# Reading nanobody mutations against a bacterial DUF5655 protein

The target is a bacterial DUF5655 domain-containing protein: MIEDYLDGEIQELVVCHIISSFEVVKRECGEDDGYLRIKCMVSNGDILEFAEYIRIIKNMVHLETYSFHWQVATGKLLRRWDNVKHHKNVATYPYHLHLSDDEVIDSEPMNLKKVLAEIGKVLQIQKSEEKR

The starting binder is a 121-residue nanobody: EVQLVESGGGLVQAGGSLRLSCAASGFTVSSFIMDWYRQAPGKQRVVVASILPRGSTNYSNSVKGRFTISRDNAKNTVYLQMNSLKPEDTAVYYCAADDPFALGFDNFDYWGQGTQVTVSS

The predicted pose of the binder on its target:
Amino acid sequence: MIEDYLDGEIQELVVCHIISSFEVVKRECGEDDGYLRIKCMVSNGDILEFAEYIRIIKNMVHLETYSFHWQVATGKLLRRWDNVKHHKNVATYPYHLHLSDDEVIDSEPMNLKKVLAEIGKVLQIQKSEEKR
Amino acid sequence: EVQLVESGGGLVQAGGSLRLSCAASGFTVSSFIMDWYRQAPGKQRVVVASILPRGSTNYSNSVKGRFTISRDNAKNTVYLQMNSLKPEDTAVYYCAADDPFALGFDNFDYWGQGTQVTVSS
């Protein structure tokens, strides 16, 4: 159950056209929980690094904690989606979208598929603006 | 400031046991992925055991069944119980801490200075 979920996430990266390559930084598969950390190269040269902590609750796999960090190659943050509890100035809602080091707004719950779709939308807009 | 201090290494005969300790400060061990690595003479540093925030454990094939990673959250300390030691286990053992969600340029692995384990035949 945990192993199949983690393998499914890797398969999503393998088939995703906006991911040019990826490295599995850490993969830990326990009986009732798991952790995955992957660093991806985006097709436009950006970097997406993400980490997920998953659990089995009532015989179902839940994505309990995540961070999806999207940046330019030179280090500037573009977007980060997370539900990590920060010890400083944490919003009362658990789901965050970081638009910069200093700008944080509420987000819907996210997962890898949704994040890849959002990045794909942004890349398509950039492509249209370059033709203008 | 994050610090990891290993202790418990030494000289032991083959078949013997040792318990390594890793005392942590500056963070809570149950919030991090905690690892034991070892580096044998002339070889690359490799992971031998890991403990996840909720307590799941993983082991390399070379130590599975002989080594046990554990932690005491009240003492903020991680342990490696090493049983049935073999000369091949001779190495410097390192405690490492990884913040599972510090990504991008905020990503730092923290390491102890290591403790020597020598297993004589």

The site is mostly a surface of target strands, where aromatic Tyr35 and Tyr53 lie among charged residues such as Glu28, Asp33, Arg37 and Glu49. The nanobody meets it mainly through CDR2 and CDR3. Numbering is sequential along each chain and follows no antibody scheme. Every structure and binding outcome here is a computed prediction, with nothing measured.

## Phenylalanine 108 to tyrosine

With phenylalanine 108 changed to tyrosine, the binder's predicted hold on the target tightens. Neither ring makes a steady target contact from this CDR3 position, so the contacts don't explain why the added hydroxyl helps. This design becomes the current lead.

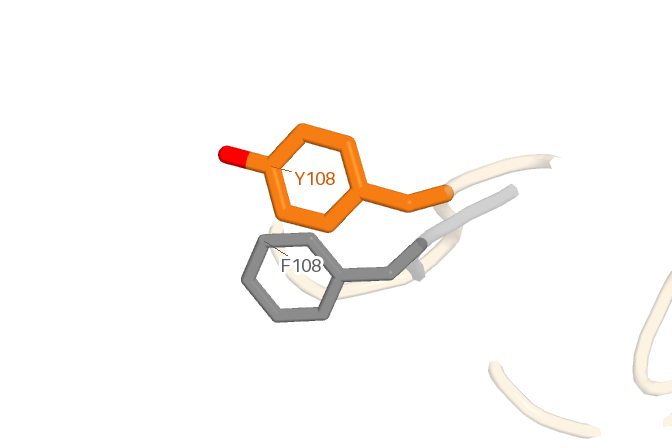
Phenylalanine 108 to tyrosine, with the old side chain gray and the new one orange; target residues, blue in close-ups, are too distant to appear here. In every panel, a dashed line is a polar contact in that particular model; the text goes by what most predictions agree on, which may be fewer bonds.

## Asparagine 58 to tryptophan and leucine 103 to tyrosine

After mutating asparagine 58 to tryptophan and leucine 103 to tyrosine, the predicted affinity is far lower. In the lead, CDR2's Asn58 hydrogen-bonds to the backbone of target Cys29, while CDR3's Leu103 nestles among target Arg37, Glu49, Phe50, Ala51, Ser67 and His69. The mutant cannot be placed reliably on the target. The added bulk may not fit, though either mutation could be responsible.

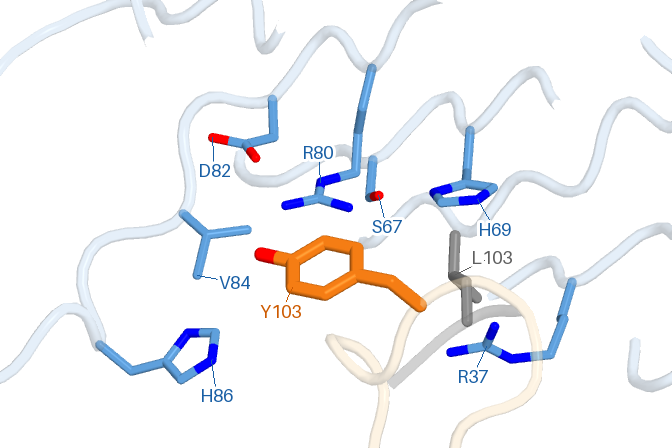
Leucine 103 to tyrosine, with target residues including Arg37, Ser67 and His69.

## Proline 100 to methionine

Once proline 100 is changed to methionine, the binder is expected to grip more tightly than the current lead. This CDR3 residue keeps its backbone hydrogen bond and packing with target Tyr35, and now reaches target Tyr53 too. A long, flexible thioether suits aromatic surfaces, which may account for the gain, as might freeing the backbone from proline's ring. Binder Arg54 loses its own contact with that tyrosine, and binder Asp99 its backbone bond to target Arg37. Met100 is carried forward.

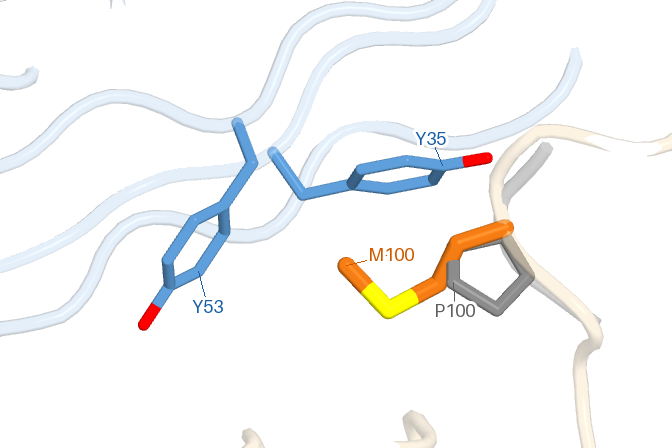
Proline 100 to methionine beside target Tyr35 and Tyr53.

## Serine 50 to asparagine and serine 56 to arginine

Given serine 50 to asparagine and serine 56 to arginine, both in CDR2, the nanobody is predicted to bind worse. Asn50 preserves the hydrogen bond to target Glu28. Arg56 still touches target Gly30 but lacks serine's bond to target Asp33, and binder Ala102 loses its backbone bond to target Arg37. Both replacements are larger, so crowding is plausible, but their effects can't be separated. Neither is kept.

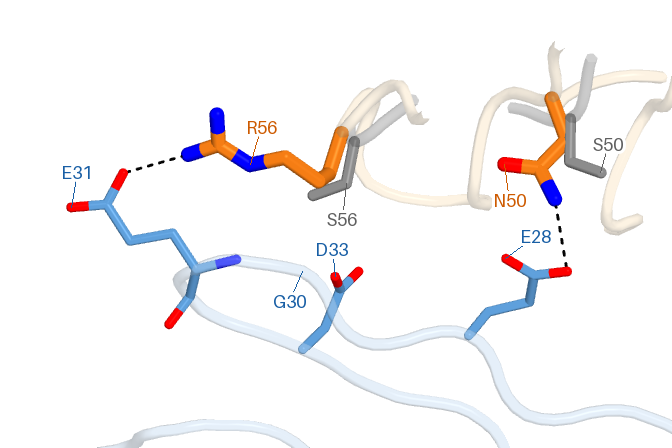
Serine 50 to asparagine and serine 56 to arginine, with target Glu28, Gly30, Glu31 and Asp33.

## Phenylalanine 101 to threonine

With phenylalanine 101 mutated to threonine, the modelled hold loosens. The CDR3 ring lies against target Tyr35, Ala51, Glu52, Tyr53, Thr65, Tyr66, Ser67 and Val84, whereas threonine reaches only Val84. Backbone hydrogen bonds from binder Met100 and Gly104 also disappear, suggesting that the ring helps seat the whole loop. A new salt bridge from binder Arg54 to target Asp32 doesn't make up the difference, and the lead stands.

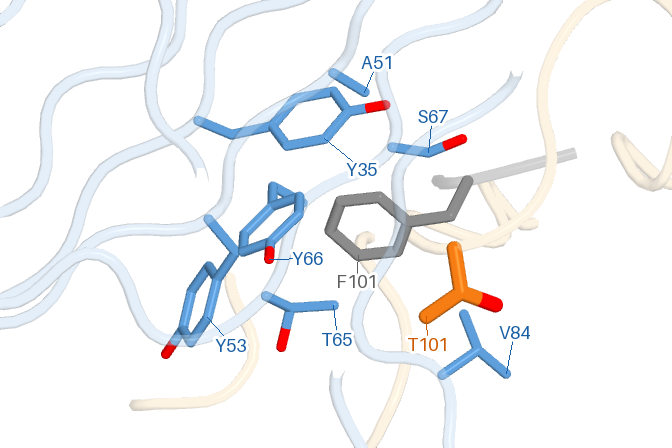
Phenylalanine 101 to threonine, with target residues including Tyr35, Tyr53, Tyr66 and Val84.

## Serine 50 to tyrosine

After serine 50 is changed to tyrosine, the computed affinity is lower. Serine's hydrogen bond to target Glu28 gives way to packing against target Glu28 and Cys29, plus a bond to the latter's backbone. CDR3 makes some new contacts with target Arg37, but binder Leu52 and Asn58 both lose touch with target Glu28. The large ring probably disturbs its neighbours, and Ser50 stays.

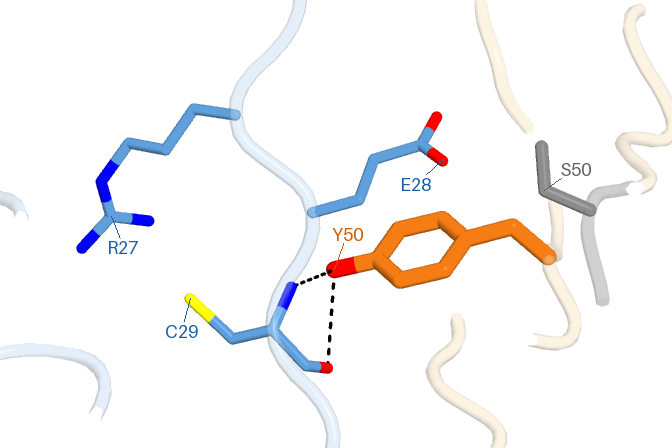
Serine 50 to tyrosine beside target Arg27, Glu28 and Cys29.

## Serine 56 to aspartate and phenylalanine 105 to serine

Once serine 56 goes to aspartate and phenylalanine 105 to serine, the predicted grip is looser than the current lead's. Asp56 gains a hydrogen bond to the backbone of target Glu31, but brings negative charge close to the target's acidic run of Glu31, Asp32 and Asp33. In CDR3, Ser105 gives up the ring's contacts with target Ala73, Thr74 and Gly75. Repulsion is a reasonable suspect, though the pair doesn't isolate it. Both mutations are dropped.

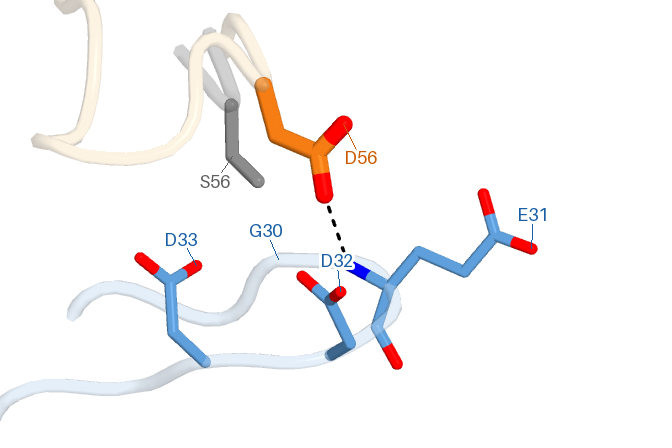
Serine 56 to aspartate beside target Gly30, Glu31, Asp32 and Asp33.

## Proline 53 to threonine and phenylalanine 101 to tyrosine

If the binder is given proline 53 to threonine and phenylalanine 101 to tyrosine, it is expected to bind far worse. CDR2's Pro53 rests on target Tyr53, which threonine only grazes. Tyr101 retains just target Val84 from phenylalanine's broad footprint, and binder Met100 loses its bond to target Tyr35 and its packing with target Tyr53. The ring's niche may not accommodate a hydroxyl, but removing the rigid proline could also contribute. The lead is unchanged.

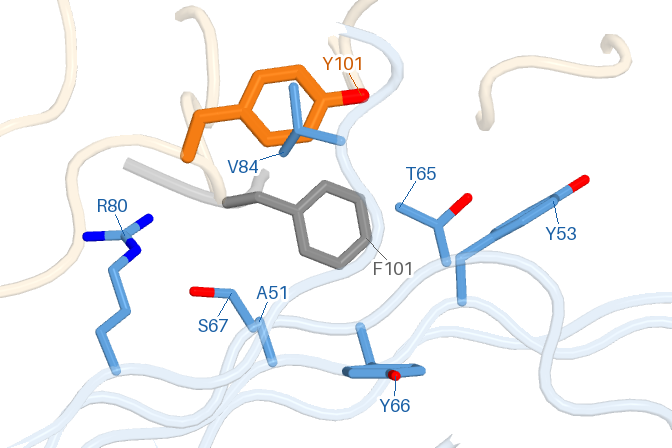
Phenylalanine 101 to tyrosine, with target residues including Ala51, Tyr53, Ser67 and Val84.

## Asparagine 107 to tyrosine

With asparagine 107 changed to tyrosine, the predicted hold is about the same. This CDR3 position trades hydrogen bonds to target Arg37 and Glu49 for packing against that arginine. Aromatic rings often lie well against arginine, so the exchange may be roughly even. The lead keeps Asn107.

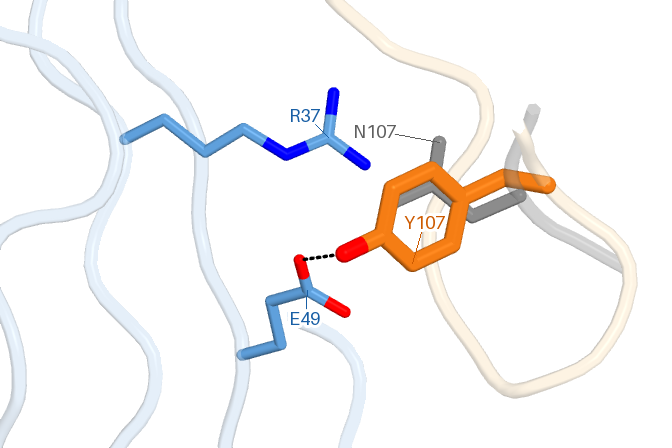
Asparagine 107 to tyrosine beside target Arg37 and Glu49.

## Leucine 52 to alanine

After mutating leucine 52 to alanine, the modelled affinity is much lower. This CDR2 leucine spans target Glu28, Asp33 and Gly34, while alanine scarcely reaches Asp33. Even an acidic patch offers backbone and side-chain carbons to pack against, and a methyl group seems too short to cover them. Leu52 stays.

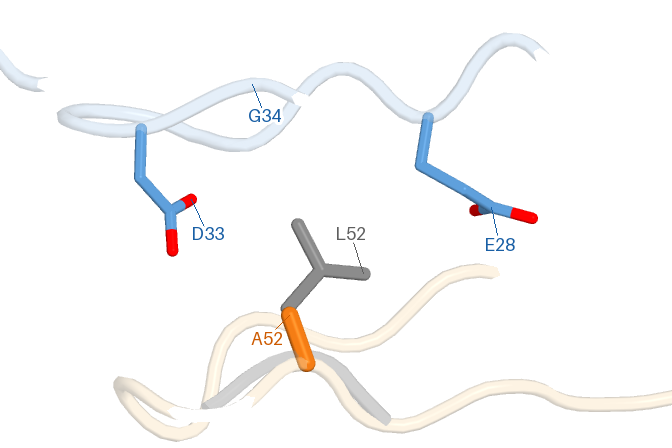
Leucine 52 to alanine beside target Glu28, Asp33 and Gly34.

## Serine 56 to proline

Once serine 56 is changed to proline, the binder is predicted to grip about as tightly as the current lead. Proline only brushes target Gly30 and loses the bond to target Asp33. Meanwhile, binder Thr57 takes over from Ser50 and Asn58 in hydrogen-bonding to target Glu28. This polar network looks adaptable, so the lost Asp33 bond alone probably doesn't explain the earlier designs with Arg56 or Asp56. Proline is not adopted.

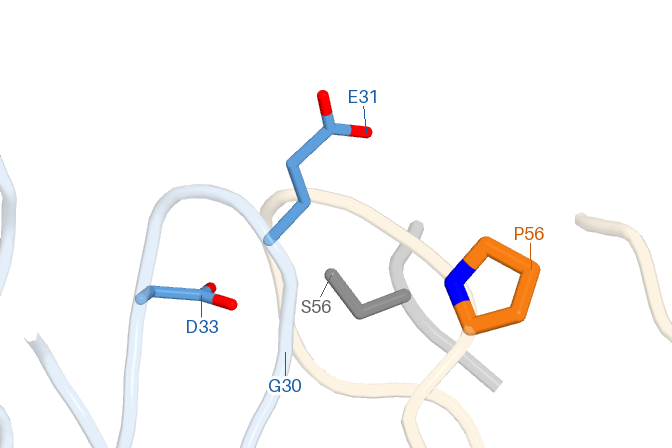
Serine 56 to proline beside target Gly30, Glu31 and Asp33.

## Methionine 100 to glutamine and leucine 103 to isoleucine

Given methionine 100 to glutamine and leucine 103 to isoleucine, the nanobody is expected to bind far worse. No trustworthy bound arrangement emerges, so there are no new contacts to compare. Glutamine is more polar than the methionine lying against target Tyr35 and Tyr53, and isoleucine branches closer to the backbone than the leucine beside target Phe50 and His69. Either could unsettle CDR3, and neither is kept.

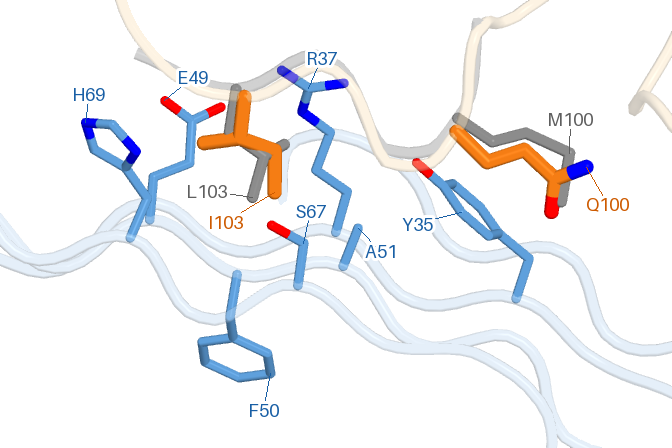
Methionine 100 to glutamine and leucine 103 to isoleucine, with target residues including Tyr35, Arg37, Phe50 and His69.

## Alanine 102 to glutamate and phenylalanine 105 to threonine

With alanine 102 changed to glutamate and phenylalanine 105 to threonine, the computed hold tightens. In CDR3, Glu102 preserves the backbone bond to target Arg37, while Thr105 leaves target Ala73, Thr74 and Gly75 and only skims target Arg37 and Glu49. Contacts around that arginine shift: binder Tyr108 now leans on it, while Asp98 loses its salt bridge and Leu103 its packing there. Binder Met100 also slips off target Tyr53.

Negative charge near the arginine may help, but Glu102 shows no salt bridge, and neither mutation can be credited alone. Both enter the lead.

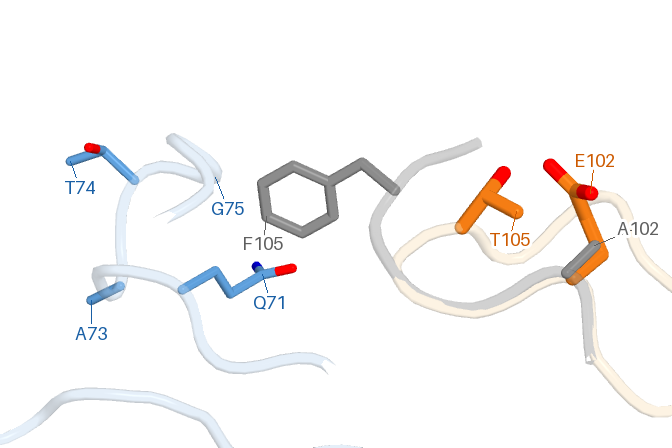
Alanine 102 to glutamate and phenylalanine 105 to threonine, with target Gln71, Ala73, Thr74 and Gly75.

## Leucine 52 to aspartate

After leucine 52 is changed to aspartate, the predicted affinity is far lower. The mutant has no dependable placement on the target. A carboxylate where leucine covered target Glu28, Asp33 and Gly34 would probably be repelled. Together with the alanine result, this suggests a need for nonpolar bulk, and the lead retains leucine.

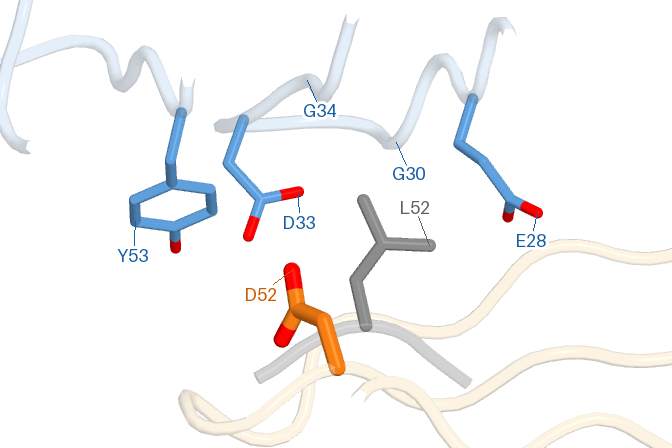
Leucine 52 to aspartate, with target residues including Glu28, Asp33 and Gly34.

## Aspartate 109 to leucine

Once aspartate 109 is mutated to leucine, the binder is expected to grip more tightly than the current lead. Neither side chain makes lasting contact with the target from this CDR3 position. Elsewhere, binder Met100 regains target Tyr53 and binder Ser56 loses its packing with target Gly30. An indirect effect on loop shape is possible, but the contacts don't settle it. Leu109 is kept.

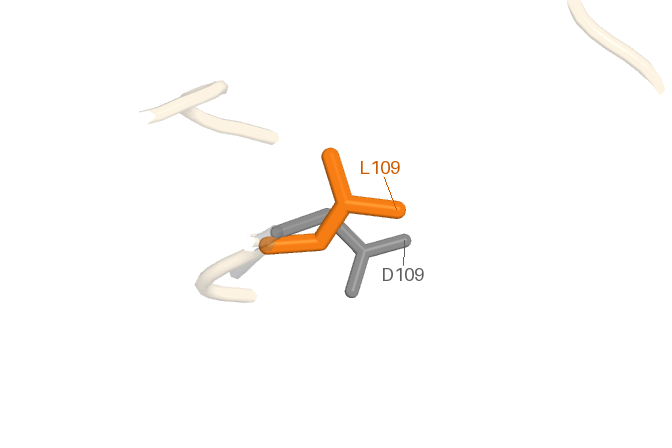
Aspartate 109 to leucine, with no target residue near enough to draw.

## The resulting design and what the target wants

The best design of the series is: EVQLVESGGGLVQAGGSLRLSCAASGFTVSSFIMDWYRQAPGKQRVVVASILPRGSTNYSNSVKGRFTISRDNAKNTVYLQMNSLKPEDTAVYYCAADDMFELGTDNYLYWGQGTQVTVSS

It carries proline 100 to methionine, alanine 102 to glutamate, phenylalanine 105 to threonine, phenylalanine 108 to tyrosine and aspartate 109 to leucine. It is predicted to bind far better than the start, with a confidently modelled interface.

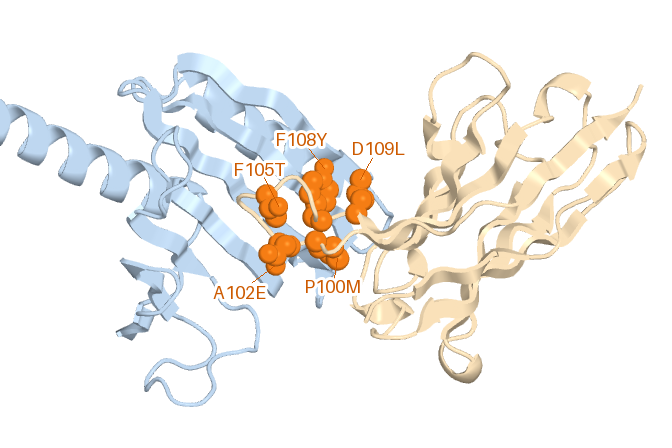
The whole final complex, with the target pale blue, the binder pale orange and the side chains that differ from the start as orange spheres.

The predictions favor a hydrophobic CDR3 laid across the target's strands: flexible Met100 against target Tyr35 and Tyr53, Phe101 on the patch around target Ala51, Tyr66 and Val84, and Leu103 beside target Phe50 and His69. Backbone hydrogen bonds from binder positions 100, 102 and 104 tie this stretch to target Tyr35, Arg37 and Glu49. Glu102 and Thr105 are favored as a pair, and Tyr108 and Leu109 individually, despite little or no direct contact from those two.

In CDR2, the predictions favor leucine's nonpolar bulk at 52 and compact residues around it, with serine at 50 and serine or proline at 56. They argue against shrinking Leu52 or making it acidic, putting a large ring at 50, or replacing Phe101 with a small polar residue. More tentatively, since the evidence comes from paired mutations, they also disfavor charge at 56, tyrosine at 101, and a bulkier or differently branched residue at 103.